The target is Late embryogenesis abundant protein D-34-like, from Salvia.

Target sequence (residues cited without a chain prefix): MNTNEEESPKAAEPIKYGDVFSVSGELAAAPIAPQDAAAVAAAEKSVLGVTPRSGVALVMKSAAEHNEQHGFVRHDDVTAAVKESGTEIAETTVVGHRLISESVGGQLLWRFTMDE

Starting antibody Fv (VH and VL, each numbered sequentially): VH: DVQLQESGPSLVKPSQTLSLTCSVTGDSIDSTFWSWIRKFPGNRLEYMGYVFLNDITFYNPSLKSRISITRDTSKNQYYLDLNSVTTEDTATYYCANRQLRYWGQGTLVTVSA VL: DIVLTQSPATLSVTPGNSVSLSCRASQSISNYLHWYQQKSHESPRLLIKFASTRLSGIPSRFSGSGSGTDFTLSINSVETEDFGMYFCQQSFQLPPTFGGGTKLEIK

Backbone model:
């Protein structure tokens, strides 16, 4: 089986959660997978009604697309963190703002605000 | 190892656009997101923003629409443009990788008439 | 924005003595607090990530502790190369923010 790993001399490494988010442990070393990105995007739409510009799904989608195009992951791949512990989006309303927290595998990826 | 180096003018006049380049060696700019940070006189640090694959960006709301961060994969460089500068934008500007582990050496930009 | 308050602003110490630097967050940030050293004319150097994890190559005399809102950087037996500025930084919420710094200087 030929992989892009042998023929990718430049950015020939997967983009991992630890490369783009401040996470630790096994998650930090895990390549961002396409089904992880899809799960977070679905959760964003379900909970927030939109895919926010400051949300993590857009970053994850780009990273997973890179990993898939270079053969580091397959389209149907999902990380153990998402498969076993899932994703979480928590929202708190403060005066004039929605405060959003996005997590994977129990670890916070980003926290940001949205205006109403 | 990963090295970052800022380049650009050291003096900019008020109302002009401050433009800086960060050159990256030892890693591809496709591998993570890349940040700009500045340090004001008096040692206050401010995170300015980042750029990532597919030109996904984050900009600190304190900078609003004045900031633009772009990249050029073929040169392995990314850029800062800060519009309509004032003397309050005088600072040492740093480029940095993923949440500030590897930093450039910094470049002082003075905004004065 | 999450405000990080560092104290004291200046800490004078004789080499060989131990010190503690404080960083307090305006709201809980769990352990998403990182410590940097910056010497004159140098860029910041990451020392401690996630409150207590020392980076490879950082001397063992540096240690970090705390969670939630109160964090401490400890330096046991300060050496002459340790003098400079120390900053804390949070990665809990966008935008990342920094403390105002503590200057560690020779007494």
């Amino acid at each position: 089986m030929n992989t892009n790993e042998e023929e990718s001399p430049k950015a020939a490494e997967p983009i991992k959660y630890g490369d783009v988010f401040s996470v630790s442990g096994e998650l930090a070393a895990a390549p961002i997978a396409p089904q992880d990105a899809a799960a977070v995007a679905a959760a964003e739409k379900s909970v927030l009604g939109v895919t926010p510009r400051s949300g993590v799904a857009l970053v994850m989608k780009s990273a997973a697309e890179h990993n898939e195009q270079h053969g580091f992951v397959r389209h149907d791949d999902v990380t153990a963190a998402v498969k076993e512990s899932g994703t979480e989006i928590a929202e708190t309303t403060v005066v004039g703002h929605r405060l959003i927290s996005e997590s994977v595998g129990g670890q916070l990826l980003w926290r940001f605000t949205m205006d109403e | 190892d990963v090295q970052l180096q800022e380049s650009g003018p050291s003096l900019v006049k008020p109302s002009q656009t401050l433009s800086l380049t960060c050159s990256v060696t030892g890693d591809s700019i496709d591998s993570t997101f890349w940040s700009w940070i500045r340090k004001f006189p008096g040692n206050r640090l401010e995170y300015m923003g980042y750029v990532f694959l597919n030109d996904i960006t984050f900009y600190n709301p304190s900078l609003k629409s004045r900031i633009s961060i772009t990249r050029d994969t073929s040169k392995n460089q990314y850029y800062l443009d800060l519009n309509s500068v004032t003397t309050e934008d005088t600072a040492t500007y740093y480029c940095a990788n993923r949440q500030l582990r590897y930093w450039g050496q910094g470049t002082l930009v003075t905004v004065s008439a | 924005d999450i405000v990080l308050t560092q104290s004291p602003a200046t800490l004078s110490v004789t080499p060989g003595n131990s010190v503690s630097l404080s960083c307090r967050a305006s709201q809980s940030i769990s352990n998403y607090l990182h410590w940097y050293q910056q010497k004159s004319h140098e860029s910041p150097r990451l020392l401690i990530k996630f409150a207590s994890t020392r980076l490879s190559g950082i001397p063992s005399r540096f240690s970090g502790s705390g969670s939630g809102t109160d964090f401490t950087l400890s330096i046991n037996s300060v050496e002459t190369e340790d003098f400079g500025m120390y900053f804390c930084q949070q990665s809990f919420q966008l935008p990342p923010t920094f403390g105002g710094g503590t200057k560690l200087e020779i007494k």

All structures and effects described here are computed predictions, and none has been confirmed by experiment.

The first round introduces VH L53I, and predicted binding persists essentially unchanged. Either side chain in this CDR-H2 position rests against Ser62 and His66. Some contacts elsewhere, including that of VH Phe52 with Ser62, disappear at no evident cost. The starting design remains the parent sequence.

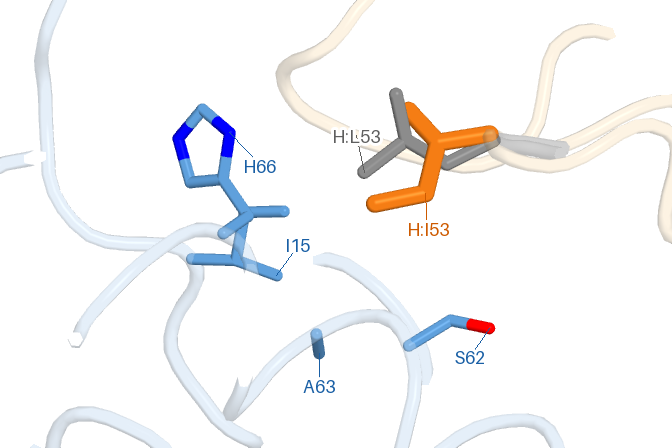
VH L53I near Ser62 and His66, with the old side chain gray, the new one orange and target residues blue. Dashes in these pictures mark polar contacts in a single prediction; the text counts only contacts that most of the models share.

The VL Y32K variant's predicted affinity increases greatly. The CDR-L1 tyrosine lies against Ser22 and Leu108 and hydrogen-bonds to the Leu108 backbone, whereas lysine bonds to the backbones of both. Its flexible amine-tipped chain probably reaches carbonyls more easily than a rigid ring can. The replacement is carried forward.

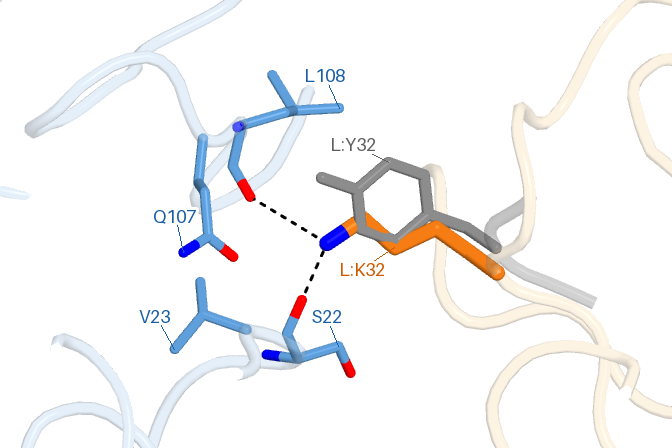
VL Y32K beside Ser22 and Leu108.

When VH L53I is tried on this new parent, modelled recognition is poorer. Isoleucine keeps the Ser62 contact but loses His66. Since the same replacement is neutral when both survive, reaching His66 may be what matters. Leucine stays.

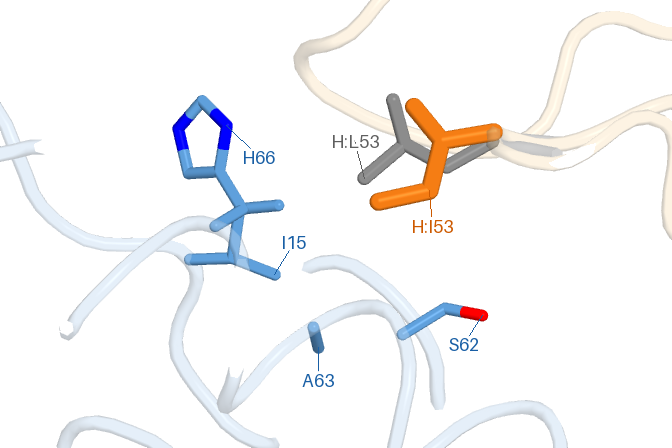
VH L53I with Ile15, Ser62, Ala63 and His66.

The next round evaluates VH F33L, which greatly helps predicted binding. Phenylalanine in CDR-H1 touches Val20, Val59 and Trp110, while leucine touches only Val20. VL Lys32 gains packing against Leu108, and VH Arg98 loses a hydrogen bond to Ser22. The contacts do not readily explain so large a gain, though a smaller side chain may let its neighbours settle better. This variant becomes the parent sequence.

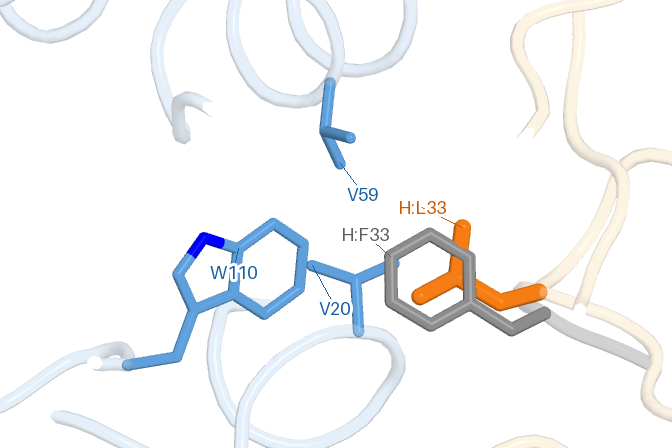
VH F33L among Val20, Val59 and Trp110.

With VH L53N and VL K32Q together, predicted binding deteriorates sharply. The parent's leucine covers Ser62 and His66, and its lysine bonds to the Ser22 and Leu108 backbones, but the variant cannot be placed reliably on the target. Losing nonpolar surface, positive charge or both could be responsible, and neither replacement is kept.

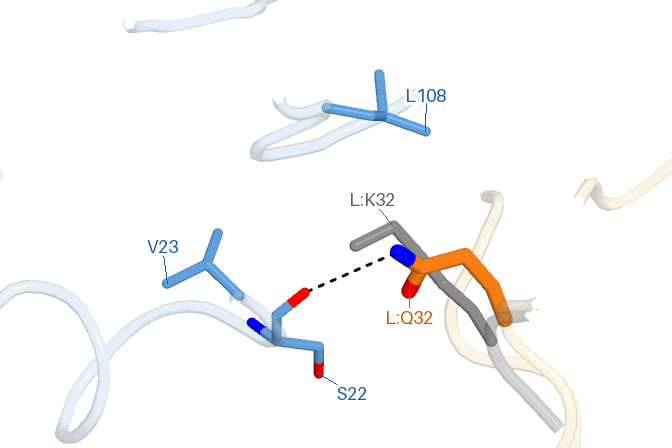
VL K32Q near Ser22, Val23 and Leu108.

The computed affinity of the variant pairing VH L33K with VH W34Y increases. Lysine preserves leucine's contact with Val20 and adds a hydrogen bond to its backbone, while neither aromatic residue at VH 34 engages the target consistently. In CDR-H3, VH Arg98 gains a salt bridge to Asp19 and VH Gln99 reaches Phe21. The new polar contacts plausibly contribute, but the two replacements cannot be credited separately. Both enter the parent sequence.

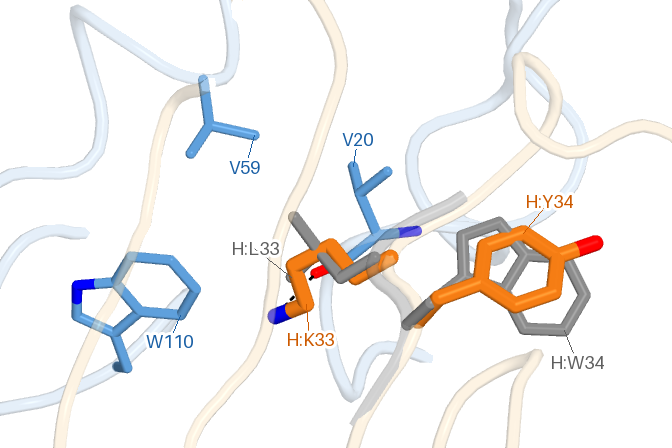
VH L33K and VH W34Y with Val20, Val59 and Trp110.

In the VH S31N variant, predicted recognition is intact. The CDR-H1 serine only grazes Ile15 and Asp19, whereas asparagine leans on Glu13 and bonds to the backbones of Ala11 and Glu13. Glu13 also pairs with VH Arg98 but approaches the like-charged VH Asp27, so attraction and repulsion may cancel. The parent is retained.

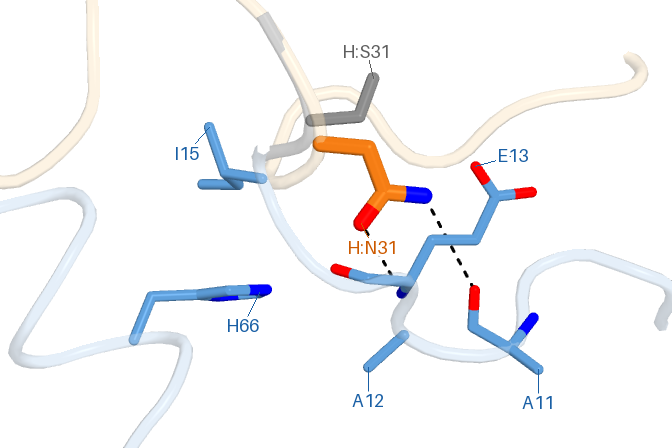
VH S31N beside Ala11, Glu13 and Ile15.

Combining VH K33I with VH N54G neither helps nor hurts modelled binding appreciably. Isoleucine touches Val20 without lysine's backbone bond, and glycine gives up asparagine's hydrogen bond to Ser62. New bonds, from VH Gln99 to the Val20 backbone and from the VH Leu53 backbone to Ser62, may compensate. The pair is not adopted.

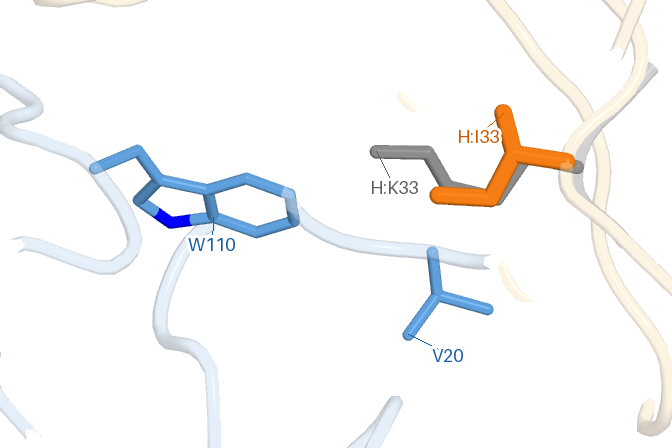
VH K33I with Val20 and Trp110.

For VH L53N alone, predicted binding deteriorates severely relative to the parent sequence. Leucine's packing against Ser62 and His66 gives way to no lasting contact, the antibody shifts, and VH Thr32 loses its bond to the Asp19 backbone. This helical patch appears to need a nonpolar partner, which a similarly sized amide cannot supply. Leucine is kept.

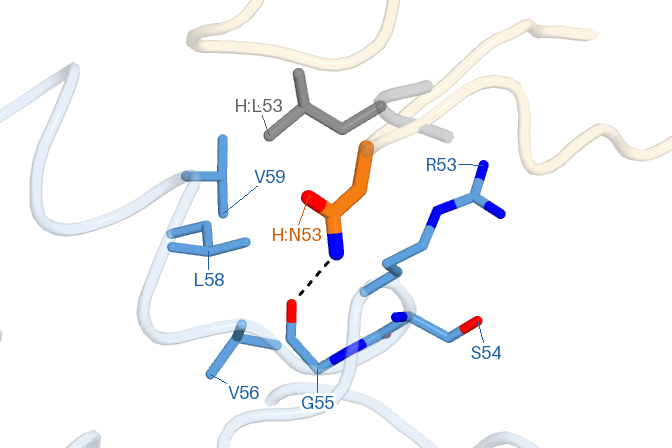
VH L53N near Ser54, Leu58 and Val59, with the parent superimposed on the variant's pose.

The VH K33M variant's expected affinity decreases steeply. Methionine meets Ile15 instead of Val20 and cannot donate lysine's hydrogen bond. The binding orientation changes, separating VH Phe52 from Ile15 and Ser62, and VH Gln99 from Phe21. Because leucine and isoleucine are accommodated in earlier backgrounds, the departure from Val20 seems a likelier cause than the missing charge alone. Lysine remains.

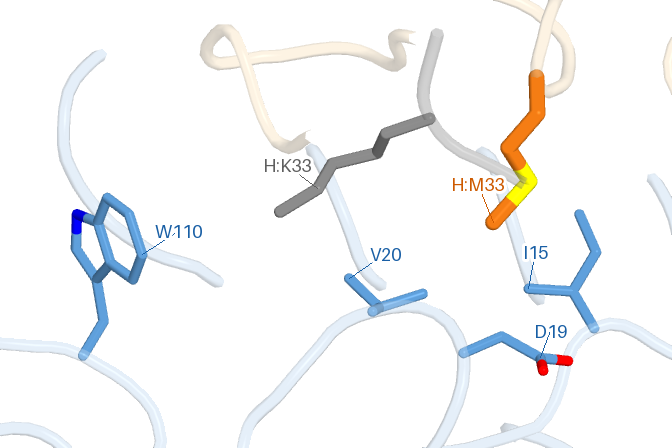
VH K33M among Ile15, Asp19, Val20 and Trp110.

In the variant carrying VH S31N and VL F50Y, modelled recognition is much poorer. The CDR-L2 phenylalanine lies across Ser22, Val23 and Ser24, but tyrosine finds no stable partner as the antibody moves. Asparagine, as marginal here as serine, merely brushes Ile15 and His66, and VL Gln93 loses its bond to Arg111. Since VH S31N alone is neutral, suspicion falls on the tyrosine or the combination. Both are discarded.

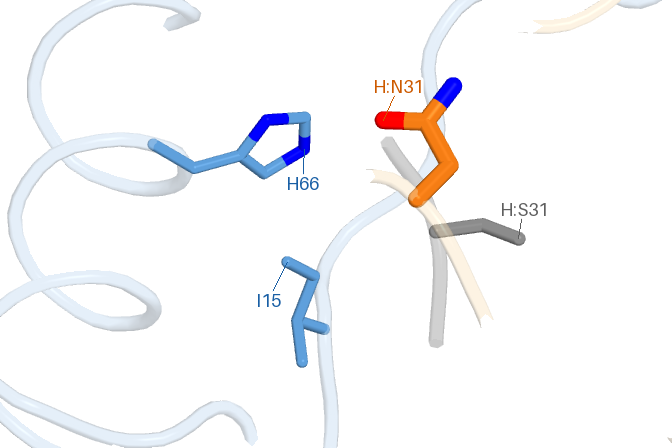
VH S31N near Ile15 and His66.

Another round evaluates VH F52Y, which badly hurts predicted binding. The CDR-H2 phenylalanine nests among Ile15, Val20, Val59, Ser62 and Ala63, while the tyrosine variant yields no dependable complex. A hydroxyl is probably costly to bury in this mostly nonpolar pocket, and the parent sequence stands.

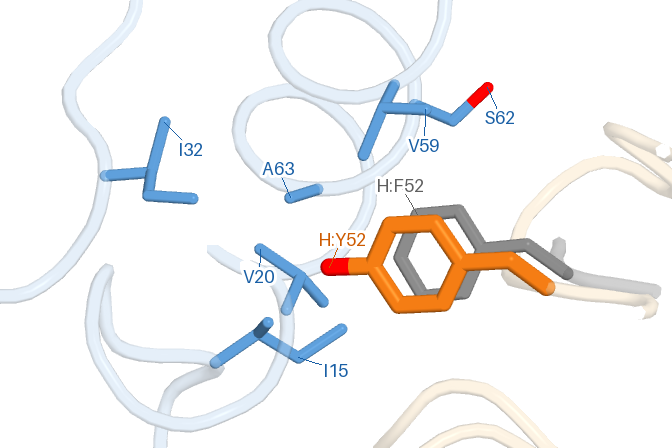
VH F52Y overlaid on the parent's pose, with Ile15, Val20, Val59, Ser62 and Ala63.

With VH Q99R, computed binding deteriorates markedly. Glutamine sits against Val20 and Phe21, but the variant's placement is too uncertain to assign contacts. A long, charged side chain may fit poorly against these hydrophobic residues. The replacement is dropped.

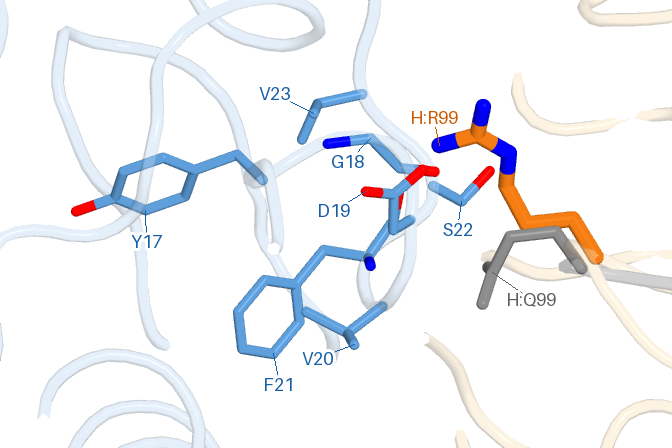
VH Q99R overlaid on the parent's pose, near Asp19, Val20 and Phe21.

The VH S31W variant's predicted affinity decreases greatly. Tryptophan presses against Ile15 and His66, where serine hardly engages the target. However, Asp19 loses both its backbone bond to VH Thr32 and its salt bridge to VH Arg98, and VH Ile56 leaves Leu58. The bulky ring apparently displaces more valuable interactions than it adds, so serine stays.

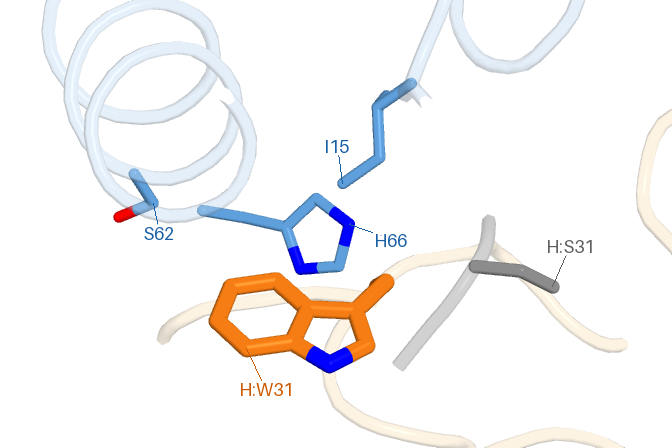
VH S31W with Ile15, Ser62 and His66.

In the VL S91T variant, modelled recognition is preserved. Threonine in CDR-L3 keeps serine's hydrogen bond to Ser22 and adds packing against it. The shared hydroxyl seems to be the useful feature, and the parent sequence is unchanged.

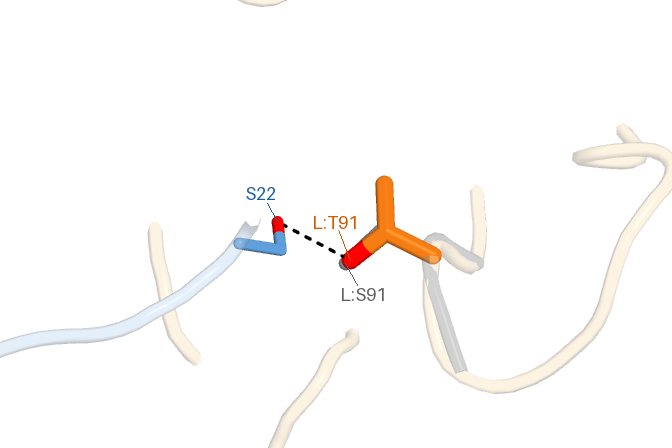
VL S91T beside Ser22.

Pairing VH S28K with VL F50Y hurts predicted binding severely. In the parent, VH Ser28 has no persistent contact and VL Phe50 spans Ser22 to Ser24, while the variant has no trustworthy binding mode. The tyrosine, common to two heavily penalised pairs, is the likelier cause, although it is not tested alone. Neither replacement is retained.

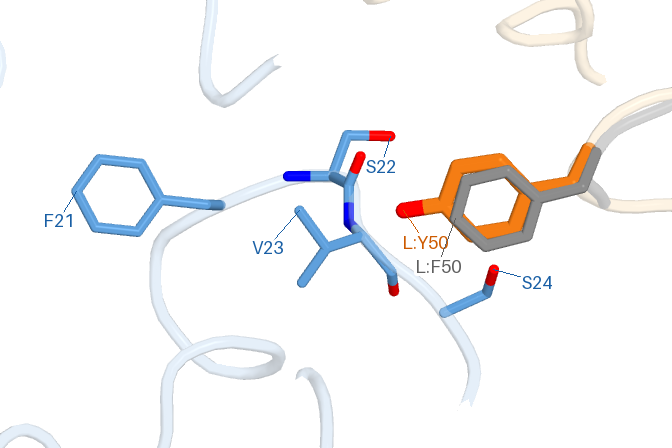
VL F50Y overlaid on the parent's pose, along Ser22, Val23 and Ser24.

For VL F50W, expected binding deteriorates. Tryptophan covers Ser22, Val23 and Ser24 just as phenylalanine does, so the contacts leave the loss unexplained. The larger ring may simply fit less comfortably, and phenylalanine is kept.

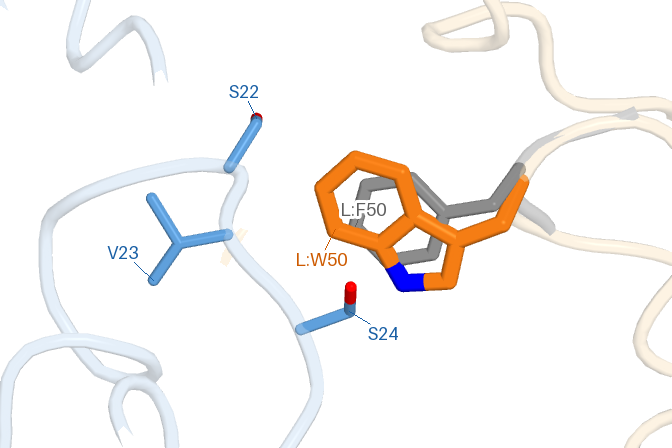
VL F50W with Ser22, Val23 and Ser24.

The predicted affinity of the variant joining VH N54D and VH Q99L is maintained. Aspartate keeps asparagine's hydrogen bond to Ser62 and packs there too, but lies near the negative Glu65, while VH Phe52 loses touch with Ser62. Leucine reproduces glutamine's contacts with Val20 and Phe21. The replacements could be individually neutral or offsetting, and neither is adopted.

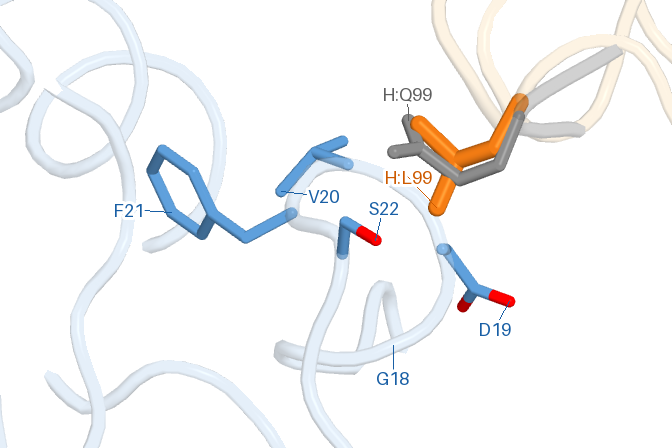
VH Q99L near Val20 and Phe21.

The best design carries VH F33K (reached through leucine), VH W34Y and VL Y32K, and is predicted to bind far better than the starting antibody.

Its sequence: VH: DVQLQESGPSLVKPSQTLSLTCSVTGDSIDSTKYSWIRKFPGNRLEYMGYVFLNDITFYNPSLKSRISITRDTSKNQYYLDLNSVTTEDTATYYCANRQLRYWGQGTLVTVSA VL: DIVLTQSPATLSVTPGNSVSLSCRASQSISNKLHWYQQKSHESPRLLIKFASTRLSGIPSRFSGSGSGTDFTLSINSVETEDFGMYFCQQSFQLPPTFGGGTKLEIK

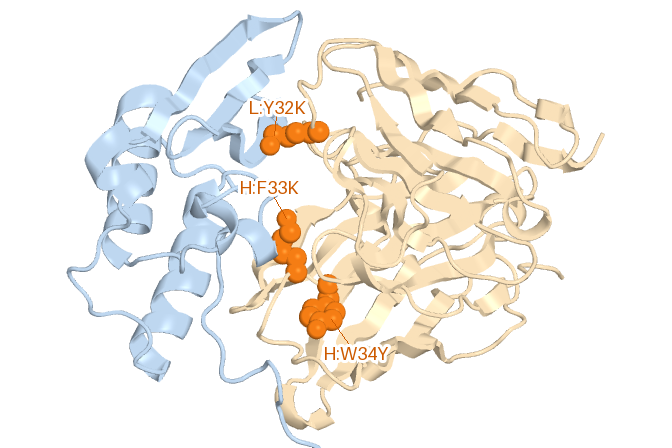
The whole final complex, with the target pale blue, the antibody pale orange and side chains that differ from the start as orange spheres.

Against this target, the predictions favor a nonpolar CDR-H2 surface, with VH Phe52 in the pocket bounded by Ile15, Val20 and Val59, and VH Leu53 reaching both Ser62 and His66. Along the stretch from Asp19 to Ser24, they favor phenylalanine at VL 50 and flexible donors to the target backbone: lysine at VL 32, bridging Ser22 and Leu108, and lysine at VH 33, alongside VH Tyr34. Isoleucine also serves at VH 33 when accompanied by VH Gly54. The best model further holds Asp19 through VH Thr32 and VH Arg98, and the strand around Arg111 through VL Phe92, VL Gln93 and VL Leu94, although these positions are not varied.

The predictions disfavor a hydroxyl on the VH 52 ring, asparagine at VH 53, phenylalanine or methionine at VH 33, arginine at VH 99, tryptophan at VH 31 or VL 50, and probably tyrosine at VL 50. Extra contacts alone bring no dependable gain, particularly when they disturb the existing hold on Asp19.